The starting design was a helical minibinder of 94 residues, and it had no well-defined way of sitting on its target, a nucleotidyltransferase domain-containing protein from Rhodothermales. All structures and binding outcomes here reflect computed predictions of the interface, and none has been tested by experiment.

Target sequence: MTAVLPDSTPPHVRAALAEAKARLEAIYGDRLVRVVLYGSRARGDARPDSDVDLLVVLRGDYQAHRELKDRLVPVTLDLLDRYGVAVSAQPYGDGELRNHTLTFPRNVDREGVTL

Starting binder sequence: PSPEERRREAEALRELGRIIQDLLRVWRELRRIKEHPERASPRDVERILRKLDEILERNNKVKIAQSVHNLLALIIDNLYSLSERFYNMIAAAQ

Modelled complex:
């Protein structure tokens, strides 16, 4: 994990983020452009029960429901089981970032931390 | 916030915790079925589907942040789909 996380980030959340990154790298390989943490965990104002918001940026063609169903939800469930951390991982196309479409979380530009 | 609002919030968080625990129990059972389909039966999947029905109803009623509600709904939908796939795997393992 080379990202600079807020100092207030709990150790178990740091561990969950490191595993999330490693799992996503193994799943996607060269298709993975980046993983971006945003929301309260990126800002450093998270409550203990706050979820973790990840944007999973993918190169090439993808189908959002297939990525969620087959690949991302299993990661979310394993992290929740192992660390007690609710991780919301949303797939996003590399081309879609240029347009900031309705599906793009507006706060990623302002506060995102690339993992 | 008022004492009544804090009580309602605490109750919602406790129910959220119970929903998550039940989802994790379903997830662990589905993982066991994936790892050892020869030990599972169609009745195992039917029990899982009934449990998911119960969890769905509870998620629809719990008063929590919309982002958490949506994440749980997504997880529930995925577990329904996965259960269907595992029913077929159990049949293939016989």
């Amino acid at each position: 994990m080379t990202a600079v996380l807020p100092d207030s980030t709990p150790p178990h959340v740091r561990a969950a983020l490191a595993e999330a990154k490693a799992r996503l790298e193994a799943i996607y390989g060269d298709r993975l452009v980046r993983v971006v943490l945003y929301g309260s965990r990126a800002r450093g104002d998270a409550r203990p029960d706050s979820d973790v918001d990840l944007l999973v940026v993918l190169r090439g063609d993808y189908q959002a429901h297939r990525e969620l169903k087959d690949r991302l939800v299993p990661v979310t469930l394993d992290l929740l089981d192992r660390y007690g951390v609710a991780v919301s991982a949303q797939p996003y196309g590399d081309g879609e970032l240029r347009n900031h479409t309705l599906t793009f979380p507006r706060n990623v530009d302002r506060e995102g931390v690339t993992l | 916030p008022s004492p009544e609002e804090r009580r309602r919030e605490a109750e919602a968080l406790r129910e959220l915790g119970r929903i998550i625990q039940d989802l994790l129990r379903v997830w662990r059972e589905l993982r066991r079925i994936k790892e050892h389909p020869e030990r599972a039966s169609p009745r195992d999947v039917e029990r899982i589907l009934r449990k998911l029905d119960e969890i769905l109803e509870r998620n629809n009623k719990v008063k929590i942040a919309q982002s958490v509600h949506n994440l749980l709904a997504l997880i529930i939908d995925n577990l329904y789909s996965l259960s269907e796939r595992f029913y077929n795997m159990i049949a293939a393992a016989q």

Each step was made from the best design so far and compared with it. Changes always refer to binder residues.

## Step 1: N78I

N78I, in the binder's third helix, was expected to reduce affinity. It exchanged a polar amide for a branched hydrocarbon, but neither version had a reliable placement on the target, so contacts could not explain the difference. The starting design stayed.

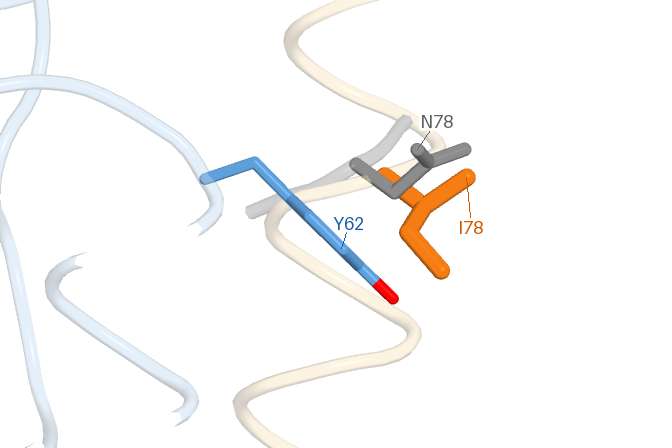
N78I near target Y62, with the old binder laid onto the new pose, the old side chain gray, the new one orange and target residues blue. Here and below, any dashes link polar atoms that lie close in one sampled model; the description keeps to bonds found in a majority of the models.

## Step 2: R31P, S67A and N78L

Together, R31P in the first helix and S67A and N78L in the third lowered predicted affinity. The binder still had no settled position. Proline can disrupt a helix, but its effect could not be separated from the other two changes.

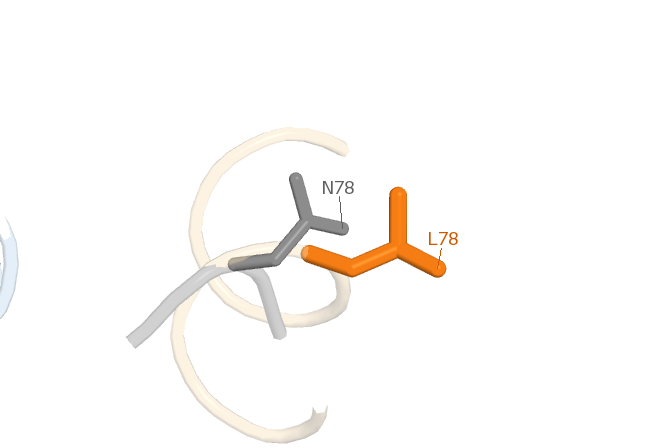
N78L, with the old binder laid onto the new pose and no target residue near enough to draw.

## Step 3: N78F

N78F was expected to enhance affinity greatly, and it was carried forward. The binder now took a defined position, with F78 against V73, P74 and L77, a hydrophobic patch on a target helix. Since isoleucine had not helped here, hydrophobicity alone seemed insufficient; the broad aromatic ring probably covered the patch better.

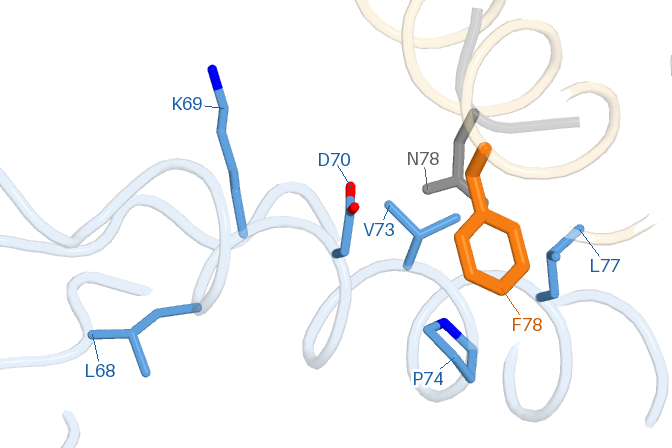
N78F among target L68, K69, D70, V73, P74 and L77.

## Step 4: L24E

A large loss of predicted affinity followed L24E, in the first helix. The leucine had rested against target L80 and D81, and with glutamate the binder could no longer be placed reliably. Putting a negative charge beside a leucine and an aspartate probably cost hydrophobic packing and added repulsion. L24 stayed.

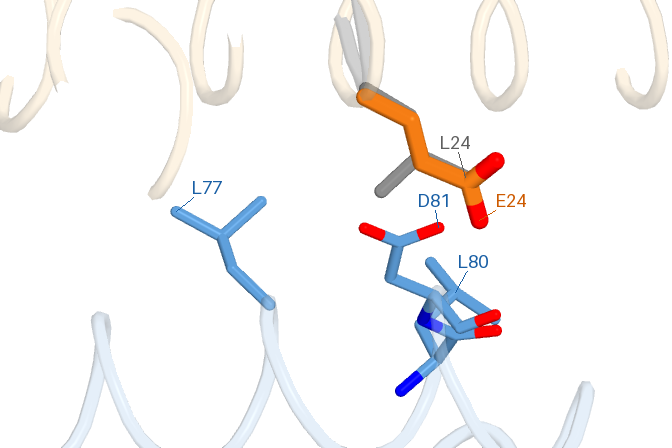
L24E beside target L77, L80 and D81, with the variant laid onto the earlier design's pose.

## Step 5: L74W

L74W, in the third helix, left expected affinity about the same. Leucine had contacted target V73; tryptophan kept that contact, reached K69 and hydrogen-bonded to D70. However, the binder shifted, its F78 lost target L77, and its R31 approached the like-charged target R82. The gains and losses may have cancelled, and the change was not kept.

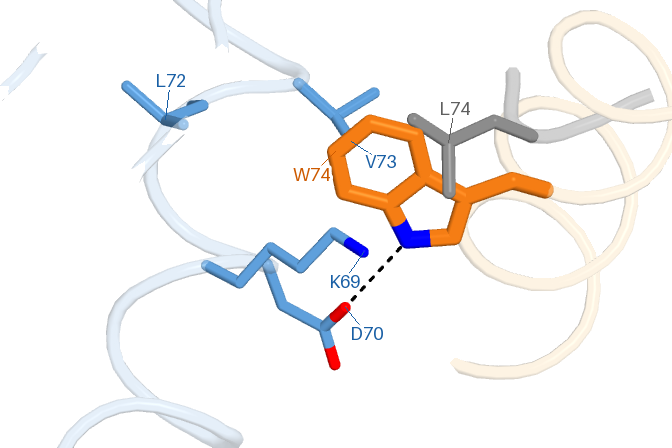
L74W with target K69, D70, L72 and V73.

## Step 6: V68M

V68M was expected to enhance affinity and joined the best design so far. Valine at this third-helix position had made no consistent contact, whereas methionine lay against the target's loop residues D51 and A86. Its longer, flexible side chain probably spanned a gap that valine could not.

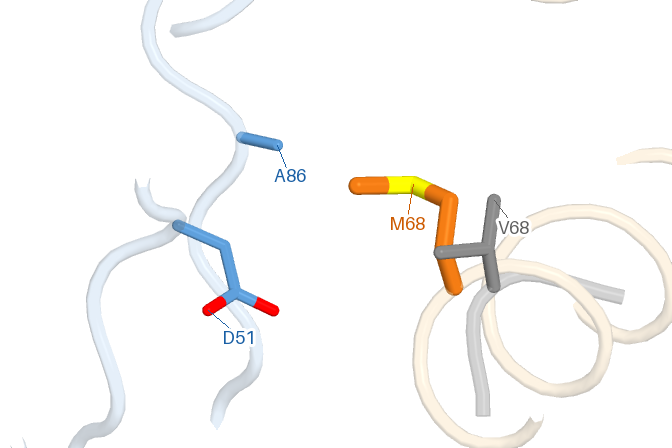
V68M beside target D51 and A86.

## Step 7: R31F

With R31F, predicted affinity fell sharply. Arginine had formed salt bridges from the first helix to target D78 and D81, and the phenylalanine variant lost its defined placement. An uncharged ring could not replace those pairings, suggesting that this acidic stretch needed a positive partner. The change was dropped.

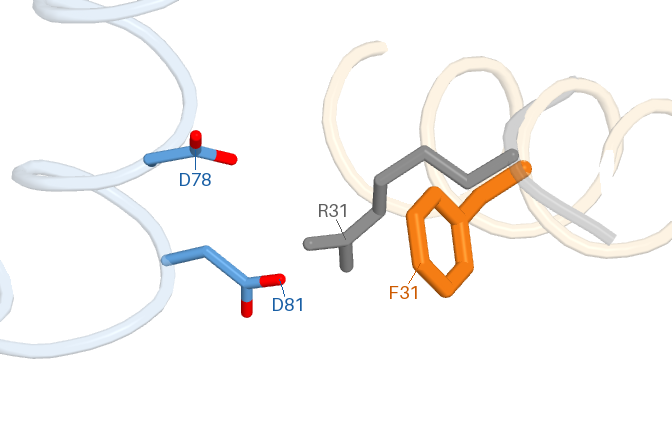
R31F near target D78 and D81, with the variant laid onto the earlier design's pose.

## Step 8: W27Q

W27Q made little difference to expected affinity. The first-helix tryptophan had covered target P74, L77 and D78 and hydrogen-bonded to D78, while glutamine contacted V73 and P74 in a shifted pose.

Binder I20 gained target L77 and D81, and binder L23 also reached L77. In exchange, binder L24 left target L80 and D81, and binder R28 lost its salt bridge to D81. This rearrangement may have compensated for the missing ring. W27 was retained.

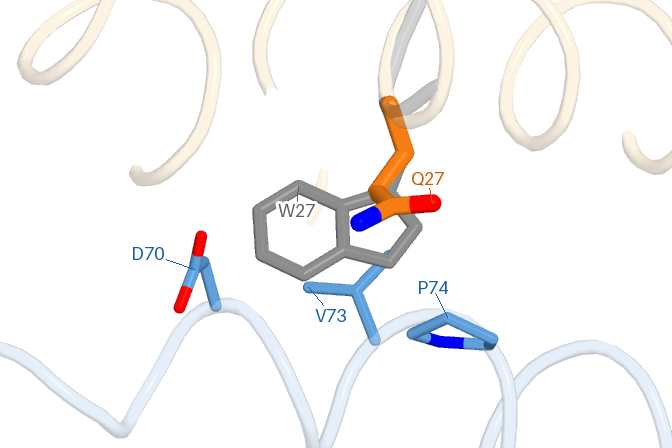
W27Q with target D70, V73 and P74, the old binder laid onto the new pose.

## Step 9: F78R

F78R was expected to reduce affinity severely. Phenylalanine had covered target V73, P74 and L77, and with arginine the binder again lacked a dependable position. A charged group was presumably a poor match for that nonpolar surface, and F78 stayed.

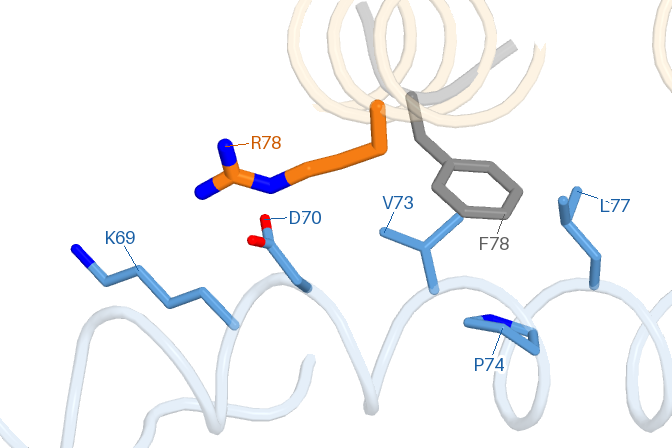
F78R with target K69, D70, V73, P74 and L77.

## Step 10: I20V, M68I and L74V

The combination of I20V, M68I and L74V reduced predicted affinity and was set aside. In the first helix, V20 still met target L80, as isoleucine had. I68, though, lost methionine's contacts with target D51 and A86, and V74 only grazed target V73. Shorter reach was a plausible cause, although no single change could be blamed.

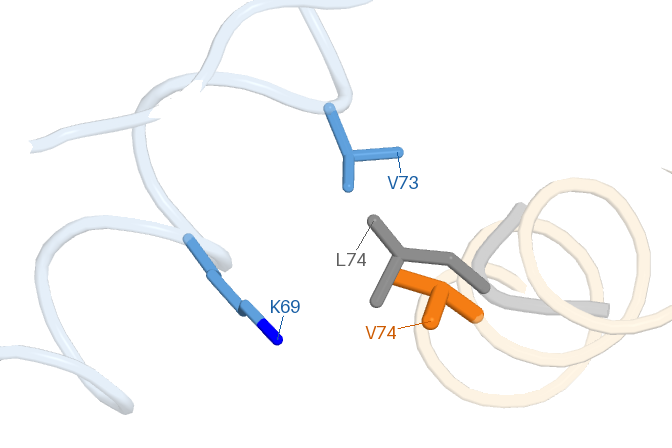
L74V beside target K69 and V73.

## Step 11: L13Q, R31K and F78Y

L13Q, R31K and F78Y together were expected to enhance affinity, and all three were carried forward. Position 13, in the first helix, only brushed target D49 before and after. K31 kept the salt bridge to target D78 but not that to D81. Y78 preserved the contacts with target V73, P74 and L77 and added K69.

Tyrosine's polar tip might suit the edge of a hydrophobic patch bordered by lysine, but this step did not isolate its contribution.

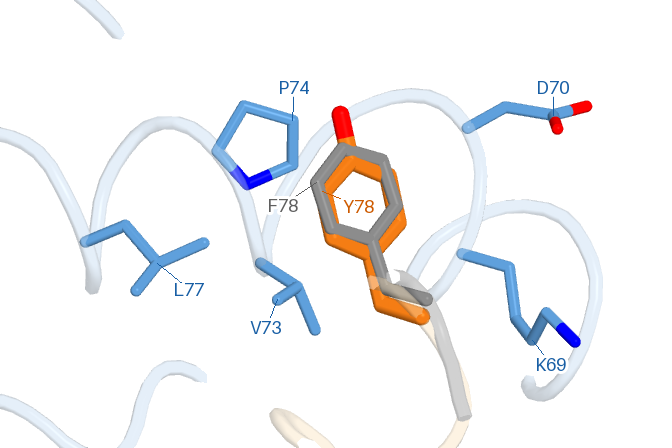
F78Y among target K69, D70, V73, P74 and L77.

## Step 12: R28K

Expected affinity was essentially unchanged by R28K, in the first helix. Lysine maintained arginine's salt bridge to target D81, although binder W27 lost its packing against target D78. Either positive side chain appeared adequate, and R28 stayed.

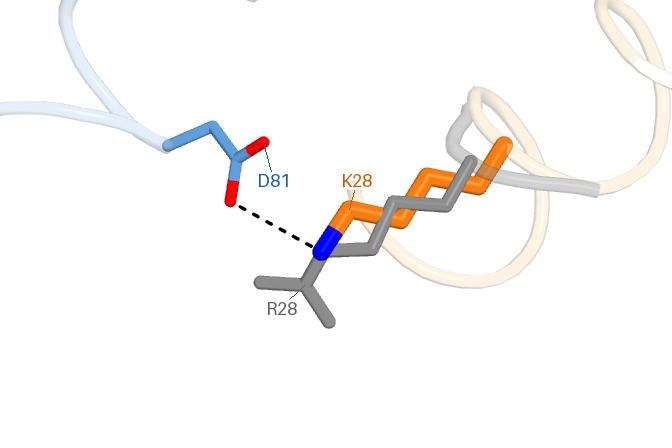
R28K beside target D81.

## Step 13: R28M, L71K and Y78F

Combining R28M, L71K and Y78F was expected to reduce affinity greatly. M28 lost the salt bridge to target D81 and found no lasting replacement. In the third helix, L71 had fitted against target A86 and S88, whereas K71 paired with D51 instead. F78 touched the same four target residues as tyrosine.

The new salt bridge apparently did not make up for the lost pairing and packing, though the individual costs were unresolved. None of the changes was kept.

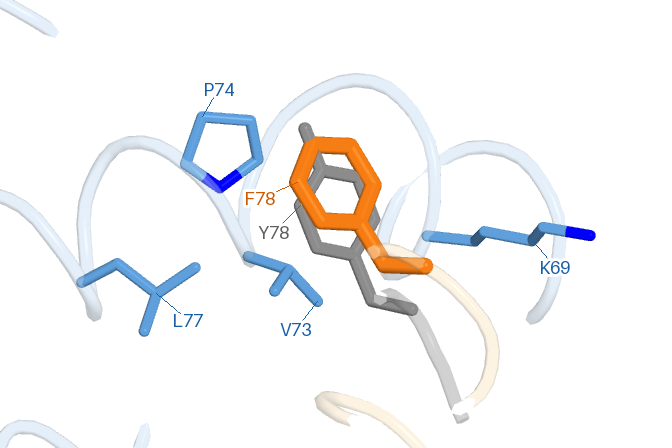
Y78F with target K69, V73, P74 and L77.

## Step 14: I20M, L74V and D77S

Predicted affinity declined with I20M, L74V and D77S, so these were left behind. M20 still contacted target L80. Binder L74 had reached target L68 and V73, but valine scarcely met V73. Nearby in the third helix, D77's salt bridge to target K69 became a hydrogen bond from serine. Either the thinner packing or the lost charge pairing could have contributed.

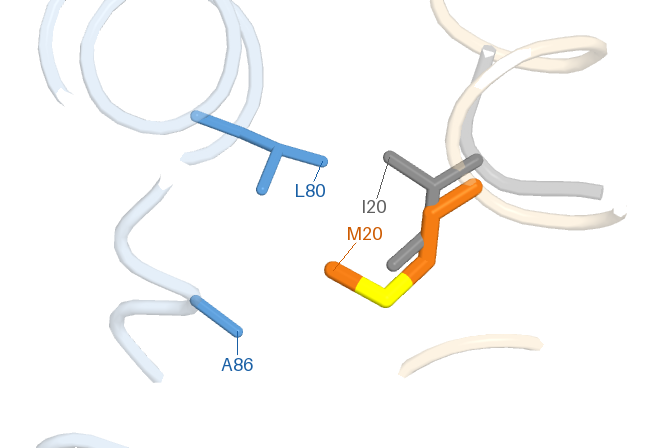
I20M near target L80 and A86.

## Step 15: E4R, M68I and Y78F

E4R, M68I and Y78F were together expected to reduce affinity and were not adopted. Position 4, in the first helix, made no persistent contact in either form. I68 gave up methionine's packing against target A86 and only skimmed D51, while F78 lacked tyrosine's contact with target K69. Both losses were plausible contributors, but neither was tested alone.

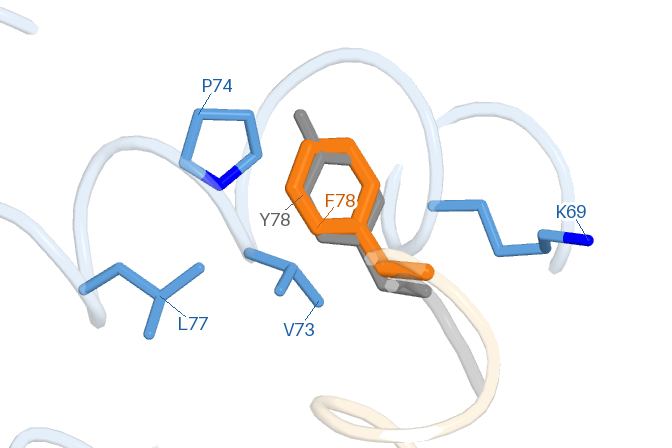
Y78F beside target K69, V73, P74 and L77.

## Step 16: I75T

I75T, in the third helix, lowered expected affinity. Isoleucine had lain against target T76 and L77, whereas threonine met V73 and L77. Binder L71 also lost target S88, although binder K31 gained a salt bridge to target D81. A smaller, more polar side chain probably suited this hydrophobic part of the interface less well, and I75 stayed.

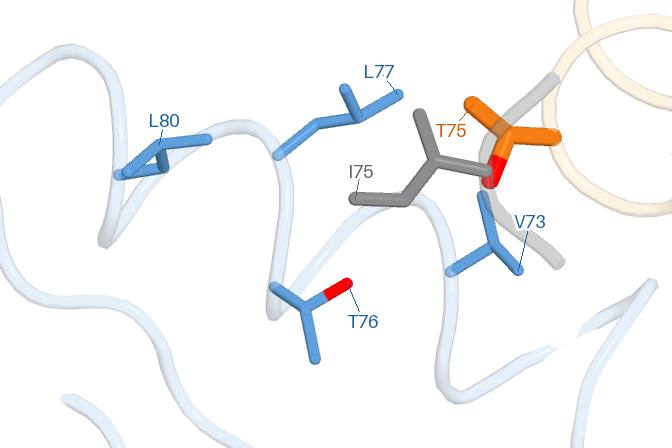
I75T among target V73, T76, L77 and L80.

## The final design and what the target favored

The best design overall came from step 11. It differed from the start by L13Q, R31K, V68M and N78Y, the last by way of phenylalanine. Its interface was confidently modelled, and its expected affinity was far higher than the start's.

Final binder sequence: PSPEERRREAEAQRELGRIIQDLLRVWRELKRIKEHPERASPRDVERILRKLDEILERNNKVKIAQSMHNLLALIIDYLYSLSERFYNMIAAAQ

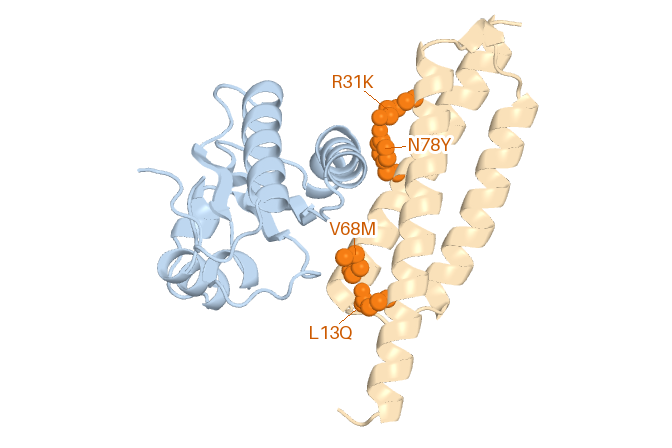
The final complex, with the target pale blue, the binder pale orange and the side chains that differ from the start as orange spheres.

The predictions favored a hydrophobic face built from the binder's first and third helices. Its clearest requirement was an aromatic ring at position 78, phenylalanine or tyrosine, over target V73, P74 and L77. Around it, binder L74 met target L68 and V73, binder I75 and L79 met target L77, and binder I20 and L24 covered target L80. Methionine at 68 and leucine at 71 extended the packing to target A86, with the leucine also reaching S88. Binder W27 added packing and a hydrogen bond, though glutamine was tolerated there, as was tryptophan at 74, each with a shifted pose.

Alongside this face, the predictions favored complementary charges: arginine or lysine at binder positions 28 and 31 opposite target D81 and D78, and aspartate at 77 opposite target K69, which also hydrogen-bonded to binder S81. They argued against glutamate at 24, arginine at 78, threonine at 75 and an uncharged ring at 31. Short, branched side chains at 68 and 74 also looked unfavorable, although the evidence for 74, like that for the charges at 28 and 77 and the leucine at 71, came from combined changes.